# Mutating a nanobody against a Nocardiaceae anti-sigma factor antagonist

Target, an anti-sigma factor antagonist from Nocardiaceae: MSDSDAVSGGATPFGSQGFEIAVAWNGRIVVLSVFGSLDMVSAPQLSESILNALANKPAAIIVDLTGVEFLASAGMTVLVAANEQAKESVPFGVVADGPAIGRPMKMVGLDKELTMYSTVDAALAAMSAA

Starting nanobody (VHH): EVQLVESGGGVVQPGGSLRLSCAASGFTLSDYWVYWYRQAAGIERELIASIGLDGFTAYVKSVKGRFTISRDNSENTMYLQMNSLRAEDTGLYYCATLRVILGSVKAERHWGQGTLVTVSS

Predicted starting complex, target first:
Amino acid sequence: MSDSDAVSGGATPFGSQGFEIAVAWNGRIVVLSVFGSLDMVSAPQLSESILNALANKPAAIIVDLTGVEFLASAGMTVLVAANEQAKESVPFGVVADGPAIGRPMKMVGLDKELTMYSTVDAALAAMSAA
Amino acid sequence: EVQLVESGGGVVQPGGSLRLSCAASGFTLSDYWVYWYRQAAGIERELIASIGLDGFTAYVKSVKGRFTISRDNSENTMYLQMNSLRAEDTGLYYCATLRVILGSVKAERHWGQGTLVTVSS
């Protein structure tokens, strides 16, 4: 549940309103770069993007949250669920840093369940060494 | 005692439909994300659909538009409606649950035993 989703934008409540996921491949490593607010309205898009990325059988998957402006509990839940799904087959990493996203994630203990990196470059280096 | 029991599998012709059920006992399904997986020939287990706590659904491209995941919390049961079935949909279908508790970041996962779907042509 997110109090900020009270907006009833009517015609376009979805990703085209500032929420986007960009998919980029670095070799066999897929990077999903998320922009905008990751909340109860947008979390399904991330969940679906991760599912489809895994279906392409990458060597590793990185979810880059550095472009995220707001992260609600629904988004954190998607990340933990995605990690559980991915760890049966591929390394899974999350890029988050700074006081808006990275610190709140660490304060709730997500770093105990997720492999977190400060930068995409650090995540790529770690995933390539595996 | 916690159990997930799948049912509804069977043999169907290409283009046909099946509805799978996943009944939960020993826990309250509404507290969990629920997933459907399929496994062909025991080689590849594939997560194909999910439904979250507030009814969020997600599907892999290979089933999107053909399969619909849903839940009935009053019956502690969830479903996978499968339409326009193809030979490549043949496999063992499992439901699984996941509870995520933020704060302690605990993931609690349960699996069913599977129900077989055969699409024969």

The site on the target was mostly helical. It included nonpolar residues such as Leu51, Met76, Val80 and Val108, the acidic Glu48, Glu84, Glu88 and Glu113, and the loop residues Met40 and Gly109. Numbering runs sequentially along each chain and follows no antibody scheme.

All structures and binding effects here are a prediction model's presumably sensible guesses, and none was measured. Each trial modified the best design so far, called the template.

## Trial 1: V105N

V105N, in the binder's CDR3, was computed to be unfavorable. It exchanged a branched hydrophobic side chain for a polar amide. Neither the start nor the variant could be placed reliably on the target, so no contact explained the result.

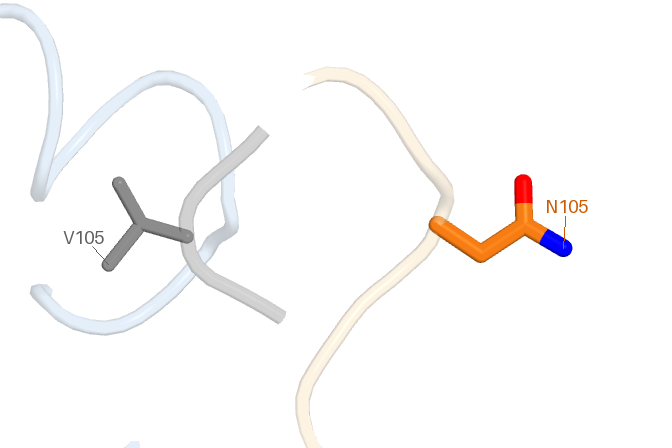
V105N in superposed binders, with no target residue near enough to draw; close-ups show old side chains in gray, new ones in orange and target residues in blue. Only one of the repeated predictions is pictured each time, with dashes for its possible hydrogen bonds; only those that persist from model to model count as bonds in the text.

## Trial 2: A58I, L102M

Pairing A58I in CDR2 with L102M in CDR3 also came out as unfavorable in the computation. The first added bulk and the second flexibility, but the binding mode stayed uncertain, and the start remained the template.

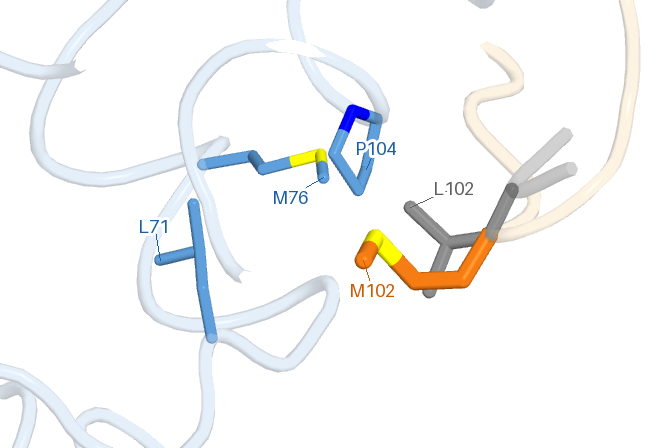
L102M in superposed binders, beside target Leu71, Met76 and Pro104.

## Trial 3: Y59E, V105I

Y59E in CDR2 and V105I in CDR3 were together computed to be unfavorable. An aromatic ring became an acid, and a valine grew by one carbon. With no dependable complex to inspect, the cause was unclear.

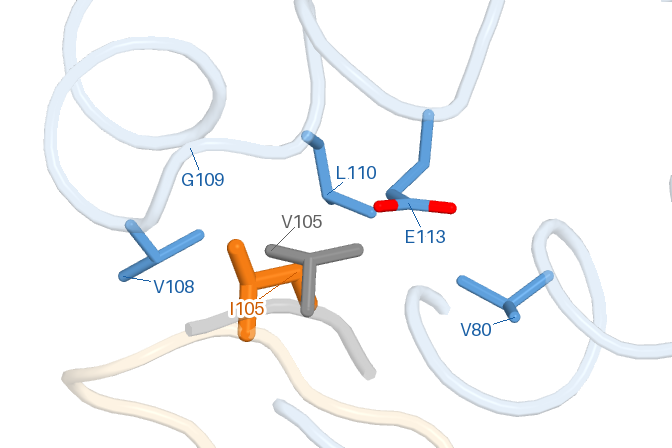
V105I with target Val80, Val108, Gly109, Leu110 and Glu113.

## Trial 4: A58V, Y59P, V105P

For A58V and Y59P in CDR2, plus V105P in CDR3, the computed effect was unfavorable. Proline restricts the backbone and removes its amide hydrogen, which may have hurt, but there was no trustworthy pose to check this against.

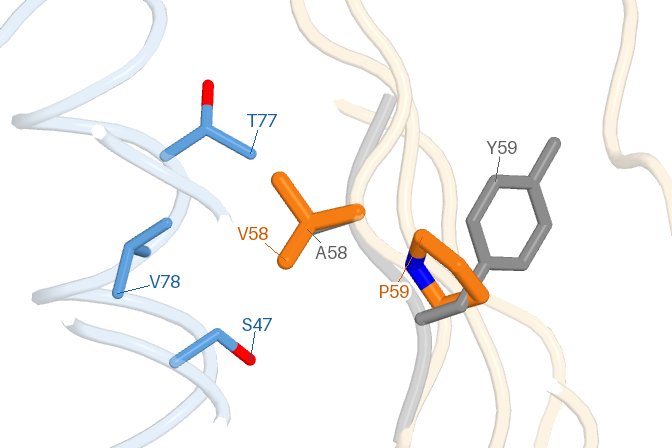
A58V and Y59P in superposed binders, near target Ser47, Thr77 and Val78.

## Trial 5: W33Y, F56Y, A58H

W33Y in CDR1, combined with F56Y and A58H in CDR2, was computed to be unfavorable. These polar rings left the binder's placement unresolved, giving no structural explanation, and the set was dropped.

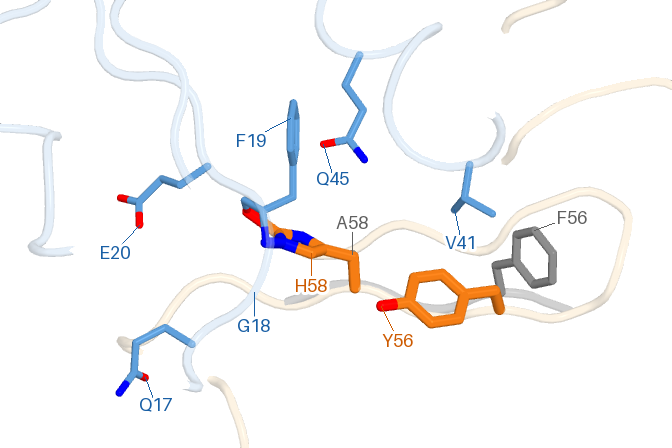
F56Y and A58H in superposed binders, with target residues including Phe19, Val41 and Gln45.

## Trial 6: S104G, A107V

The CDR3 mutations S104G and A107V were computed to be favorable, and both entered the template. The binder now had a credible pose, in which Val107 rested against target Glu84 and Gly104 made no consistent contact.

Valine offers more surface than alanine for the nonpolar stem of a glutamate, while glycine permits backbone turns that serine disfavors. Either could have helped the loop settle.

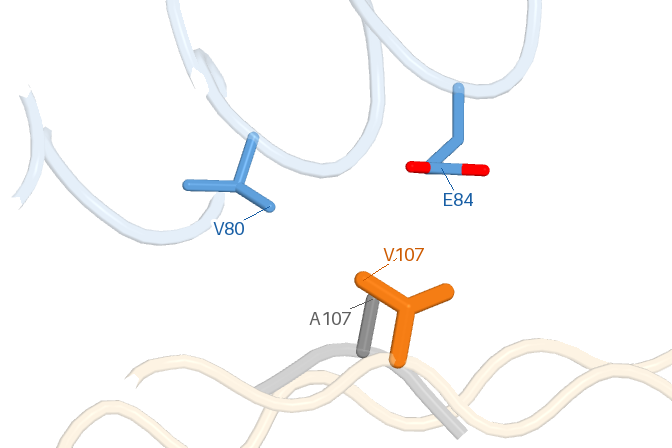
A107V beside target Val80 and Glu84.

## Trial 7: W33F, R99G, V107K

W33F in CDR1, with R99G and V107K in CDR3, gave an unfavorable computed result. In the template, binder Trp33 had covered target Thr77, Val78 and Ala81, Val107 had met target Glu84, and Arg99 had no steady partner.

The variant could no longer be placed with confidence. Lost packing or a looser CDR3 might have been responsible, but the three effects could not be separated.

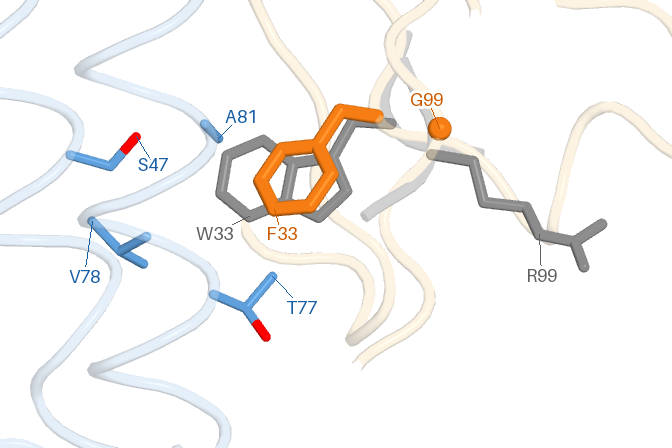
W33F and R99G in superposed binders, with target Ser47, Thr77, Val78 and Ala81.

## Trial 8: S50M, Y59F, R109F

S50M and Y59F in CDR2, along with R109F in CDR3, were computed to be unfavorable. Binder Ser50 had grazed target Ser47 and Leu51, and binder Arg109 had brushed target Glu84 and Glu88. The backbone of binder Tyr59 had hydrogen-bonded to target Glu48 and Asn52, which phenylalanine could in principle also do.

The new pose was uncertain. Crowding at position 50 and loss of a positive charge near two acids were both plausible causes.

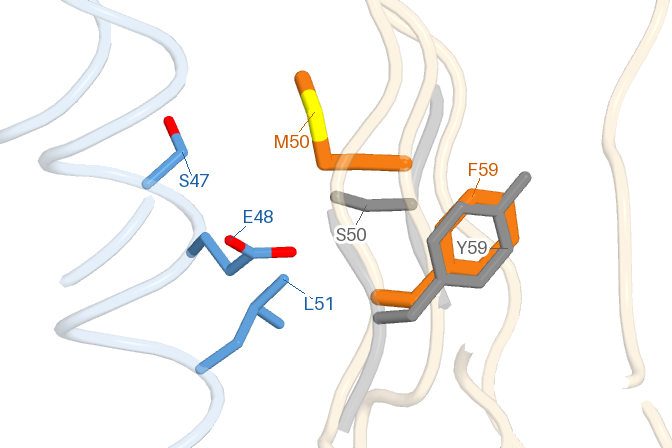
Y59F and S50M near target Ser47, Glu48 and Leu51.

## Trial 9: G103P

On its own, G103P in CDR3 was computed to be favorable, and it was carried forward. The glycine had lacked a stable contact, whereas Pro103 packed against target Val108. Elsewhere, binder Tyr35 gained a hydrogen bond to target Gln85, and binder Val105 reached target Val80.

Proline probably supplied a small hydrophobic surface while stiffening the loop in a useful shape.

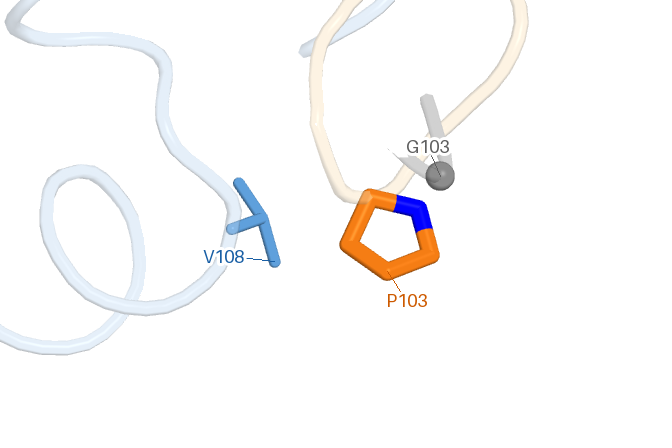
G103P next to target Val108.

## Trial 10: L98I, V105H

L98I and V105H, both in CDR3, were computed to be strongly unfavorable. Binder Leu98 had leaned on target Ala81, while binder Val105 had nestled among target Val80, Gly109, Leu110 and Glu113.

No reliable pose survived. Histidine may have been too large and polar for that niche, although isoleucine's branching near the backbone could also have disturbed the fit.

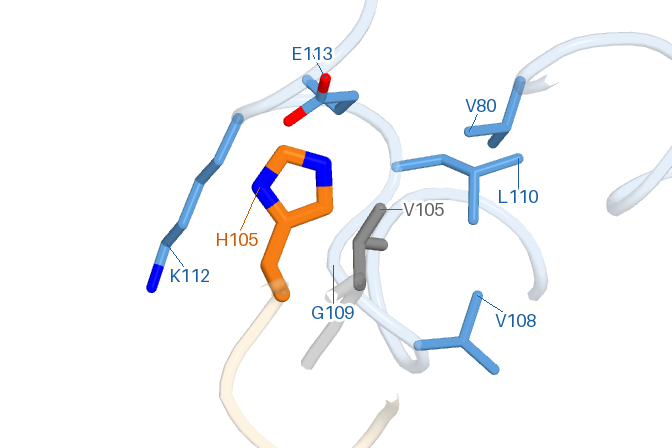
V105H in superposed binders, among target residues including Val80, Gly109, Leu110 and Glu113.

## Trial 11: T57H, Y59W

The computed effect of T57H and Y59W in CDR2 was unfavorable. Binder Thr57 had held no lasting contact, and Tyr59 had bonded to target Glu48 and Asn52 through its backbone. Larger rings might have displaced that backbone, but the variant's placement was too doubtful to tell.

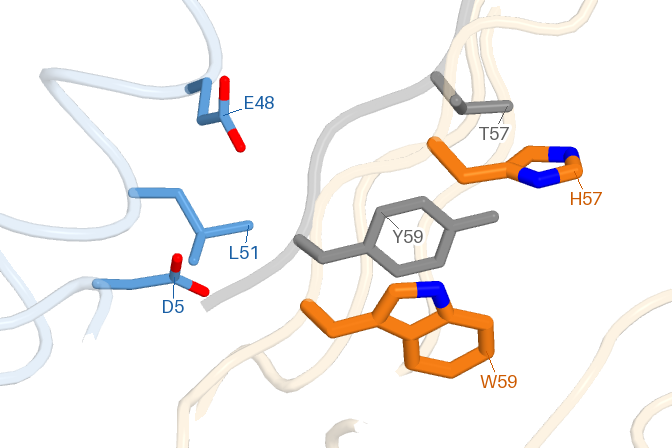
Y59W and T57H with target Asp5, Glu48 and Leu51.

## Trial 12: L102V, R109A

Shortening two CDR3 side chains through L102V and R109A was computed to be highly unfavorable. Binder Leu102 had only skimmed target Ser73, Met76, Thr77 and Leu110, as had binder Arg109 with target Glu84, Gln85 and Glu88.

The variant lacked a dependable pose. Such light contacts hardly explained so large a setback, though arginine's attraction to the acids may have mattered at a distance.

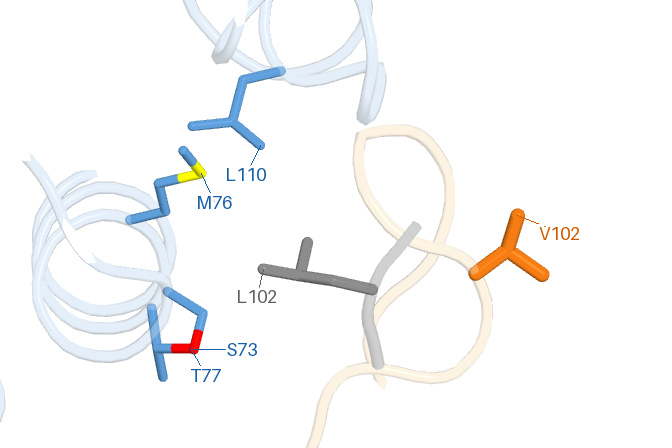
L102V in superposed binders, beside target Ser73, Met76, Thr77 and Leu110.

## Trial 13: W33F, F56Y, R109K

W33F, F56Y and R109K, one in each CDR, were computed to be favorable and made the new template. Binder Phe33 kept target Thr77 and traded Val78 for Ala81, while Tyr56 lay against target Pro44 as phenylalanine had. Lys109 turned arginine's glancing contacts into salt bridges with target Glu84 and Glu88.

Charge pairing was a tempting explanation, but it was not isolated. W33F and F56Y had each appeared in an unfavorable set, a reminder that a combination's outcome need not apply to every member.

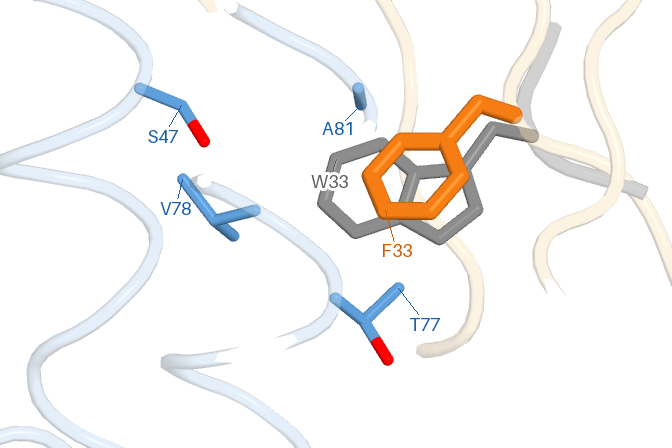
W33F with target Ser47, Thr77, Val78 and Ala81.

## Trial 14: L102F, G104Y

Adding aromatic rings to CDR3 through L102F and G104Y was computed to be unfavorable. Binder Leu102 had by now packed against target Met76 and Val108, whereas Phe102 met Ser73 and Met76. Gly104 had formed a backbone-to-backbone hydrogen bond with target Val108, which Tyr104 scarcely touched.

Binder Val105 took over that bond and packed against Val108, while Pro103 lost its contact there. The extra bulk apparently shifted the loop into a poorer arrangement.

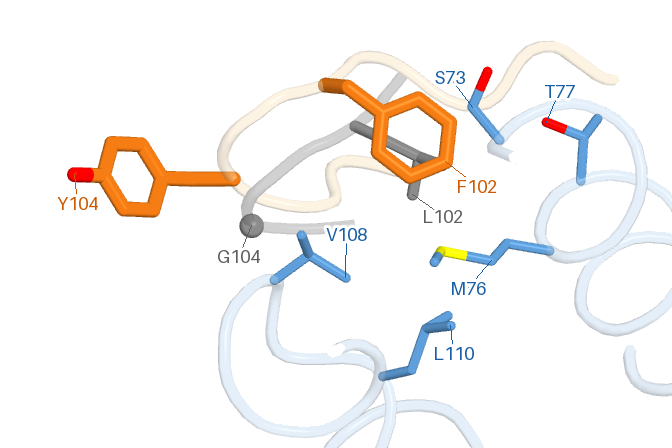
L102F and G104Y near target Ser73, Met76, Thr77, Val108 and Leu110.

## Trial 15: D54G, A58L

D54G and A58L in CDR2 were computed to be favorable, and both were kept. Binder Gly54, like the aspartate, only grazed target Met40. Leu58 retained alanine's contact with target Glu48 and extended to Ser47. Binder Leu53 gained packing against target Met40 and Val78, although binder Val60 lost target Ala55.

Leucine's longer reach may have filled spare room, and glycine may have let the neighboring Leu53 move closer.

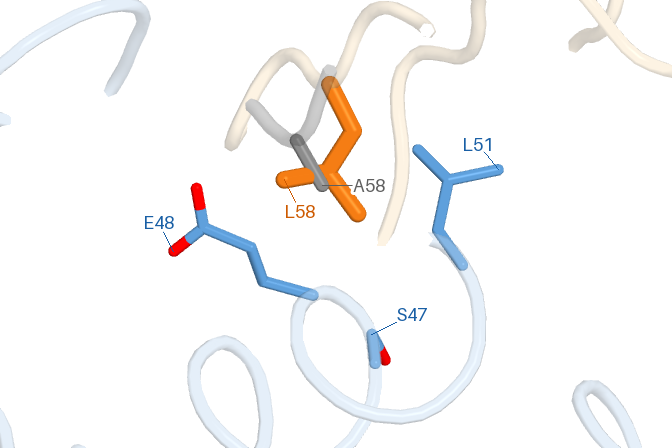
A58L beside target Ser47, Glu48 and Leu51.

## The resulting design and what the target wants

The best design came from trial 15 and was computed to be far more favorable than the start, with a confidently predicted interface. It carried W33F, D54G, F56Y, A58L, G103P, S104G, A107V and R109K.

Final sequence: EVQLVESGGGVVQPGGSLRLSCAASGFTLSDYFVYWYRQAAGIERELIASIGLGGYTLYVKSVKGRFTISRDNSENTMYLQMNSLRAEDTGLYYCATLRVILPGVKVEKHWGQGTLVTVSS

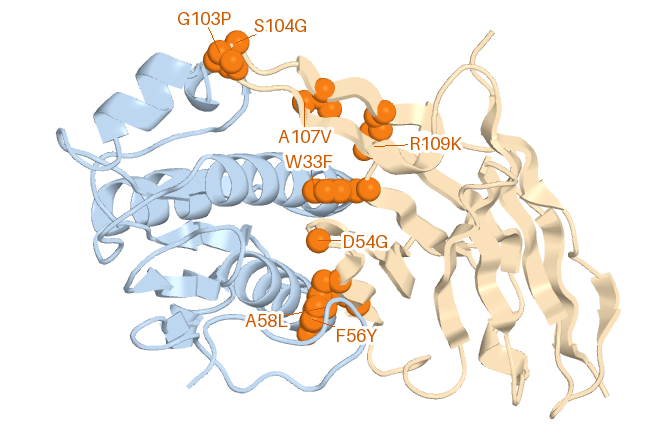
The final complex, with the target pale blue, the binder pale orange and side chains that differ from the start as orange spheres.

The predictions favored a CDR3 with compact nonpolar side chains. Binder Leu98, Val100, Leu102, Val105 and Val107 covered a target surface including Met76, Val80, Ala81, Glu84 and Leu110. Target Val108 was met by the ring of Pro103, the only favorable mutation tested alone, and by the backbone of Gly104. Lys109 supplied a positive charge for target Glu84 and Glu88.

Outside CDR3, they favored aromatic rings at binder positions 33 and 56, against target Thr77 and Pro44 respectively, and leucines at 53 and 58. Framework Leu47 and Val60 added packing against target Leu51.

They disfavored aromatic bulk at binder positions 102 and 104, uncharged residues at 109, and every tested replacement of Tyr59 or Val105. Nearly all of these warnings came from combined mutations, so they remain tentative for any single position.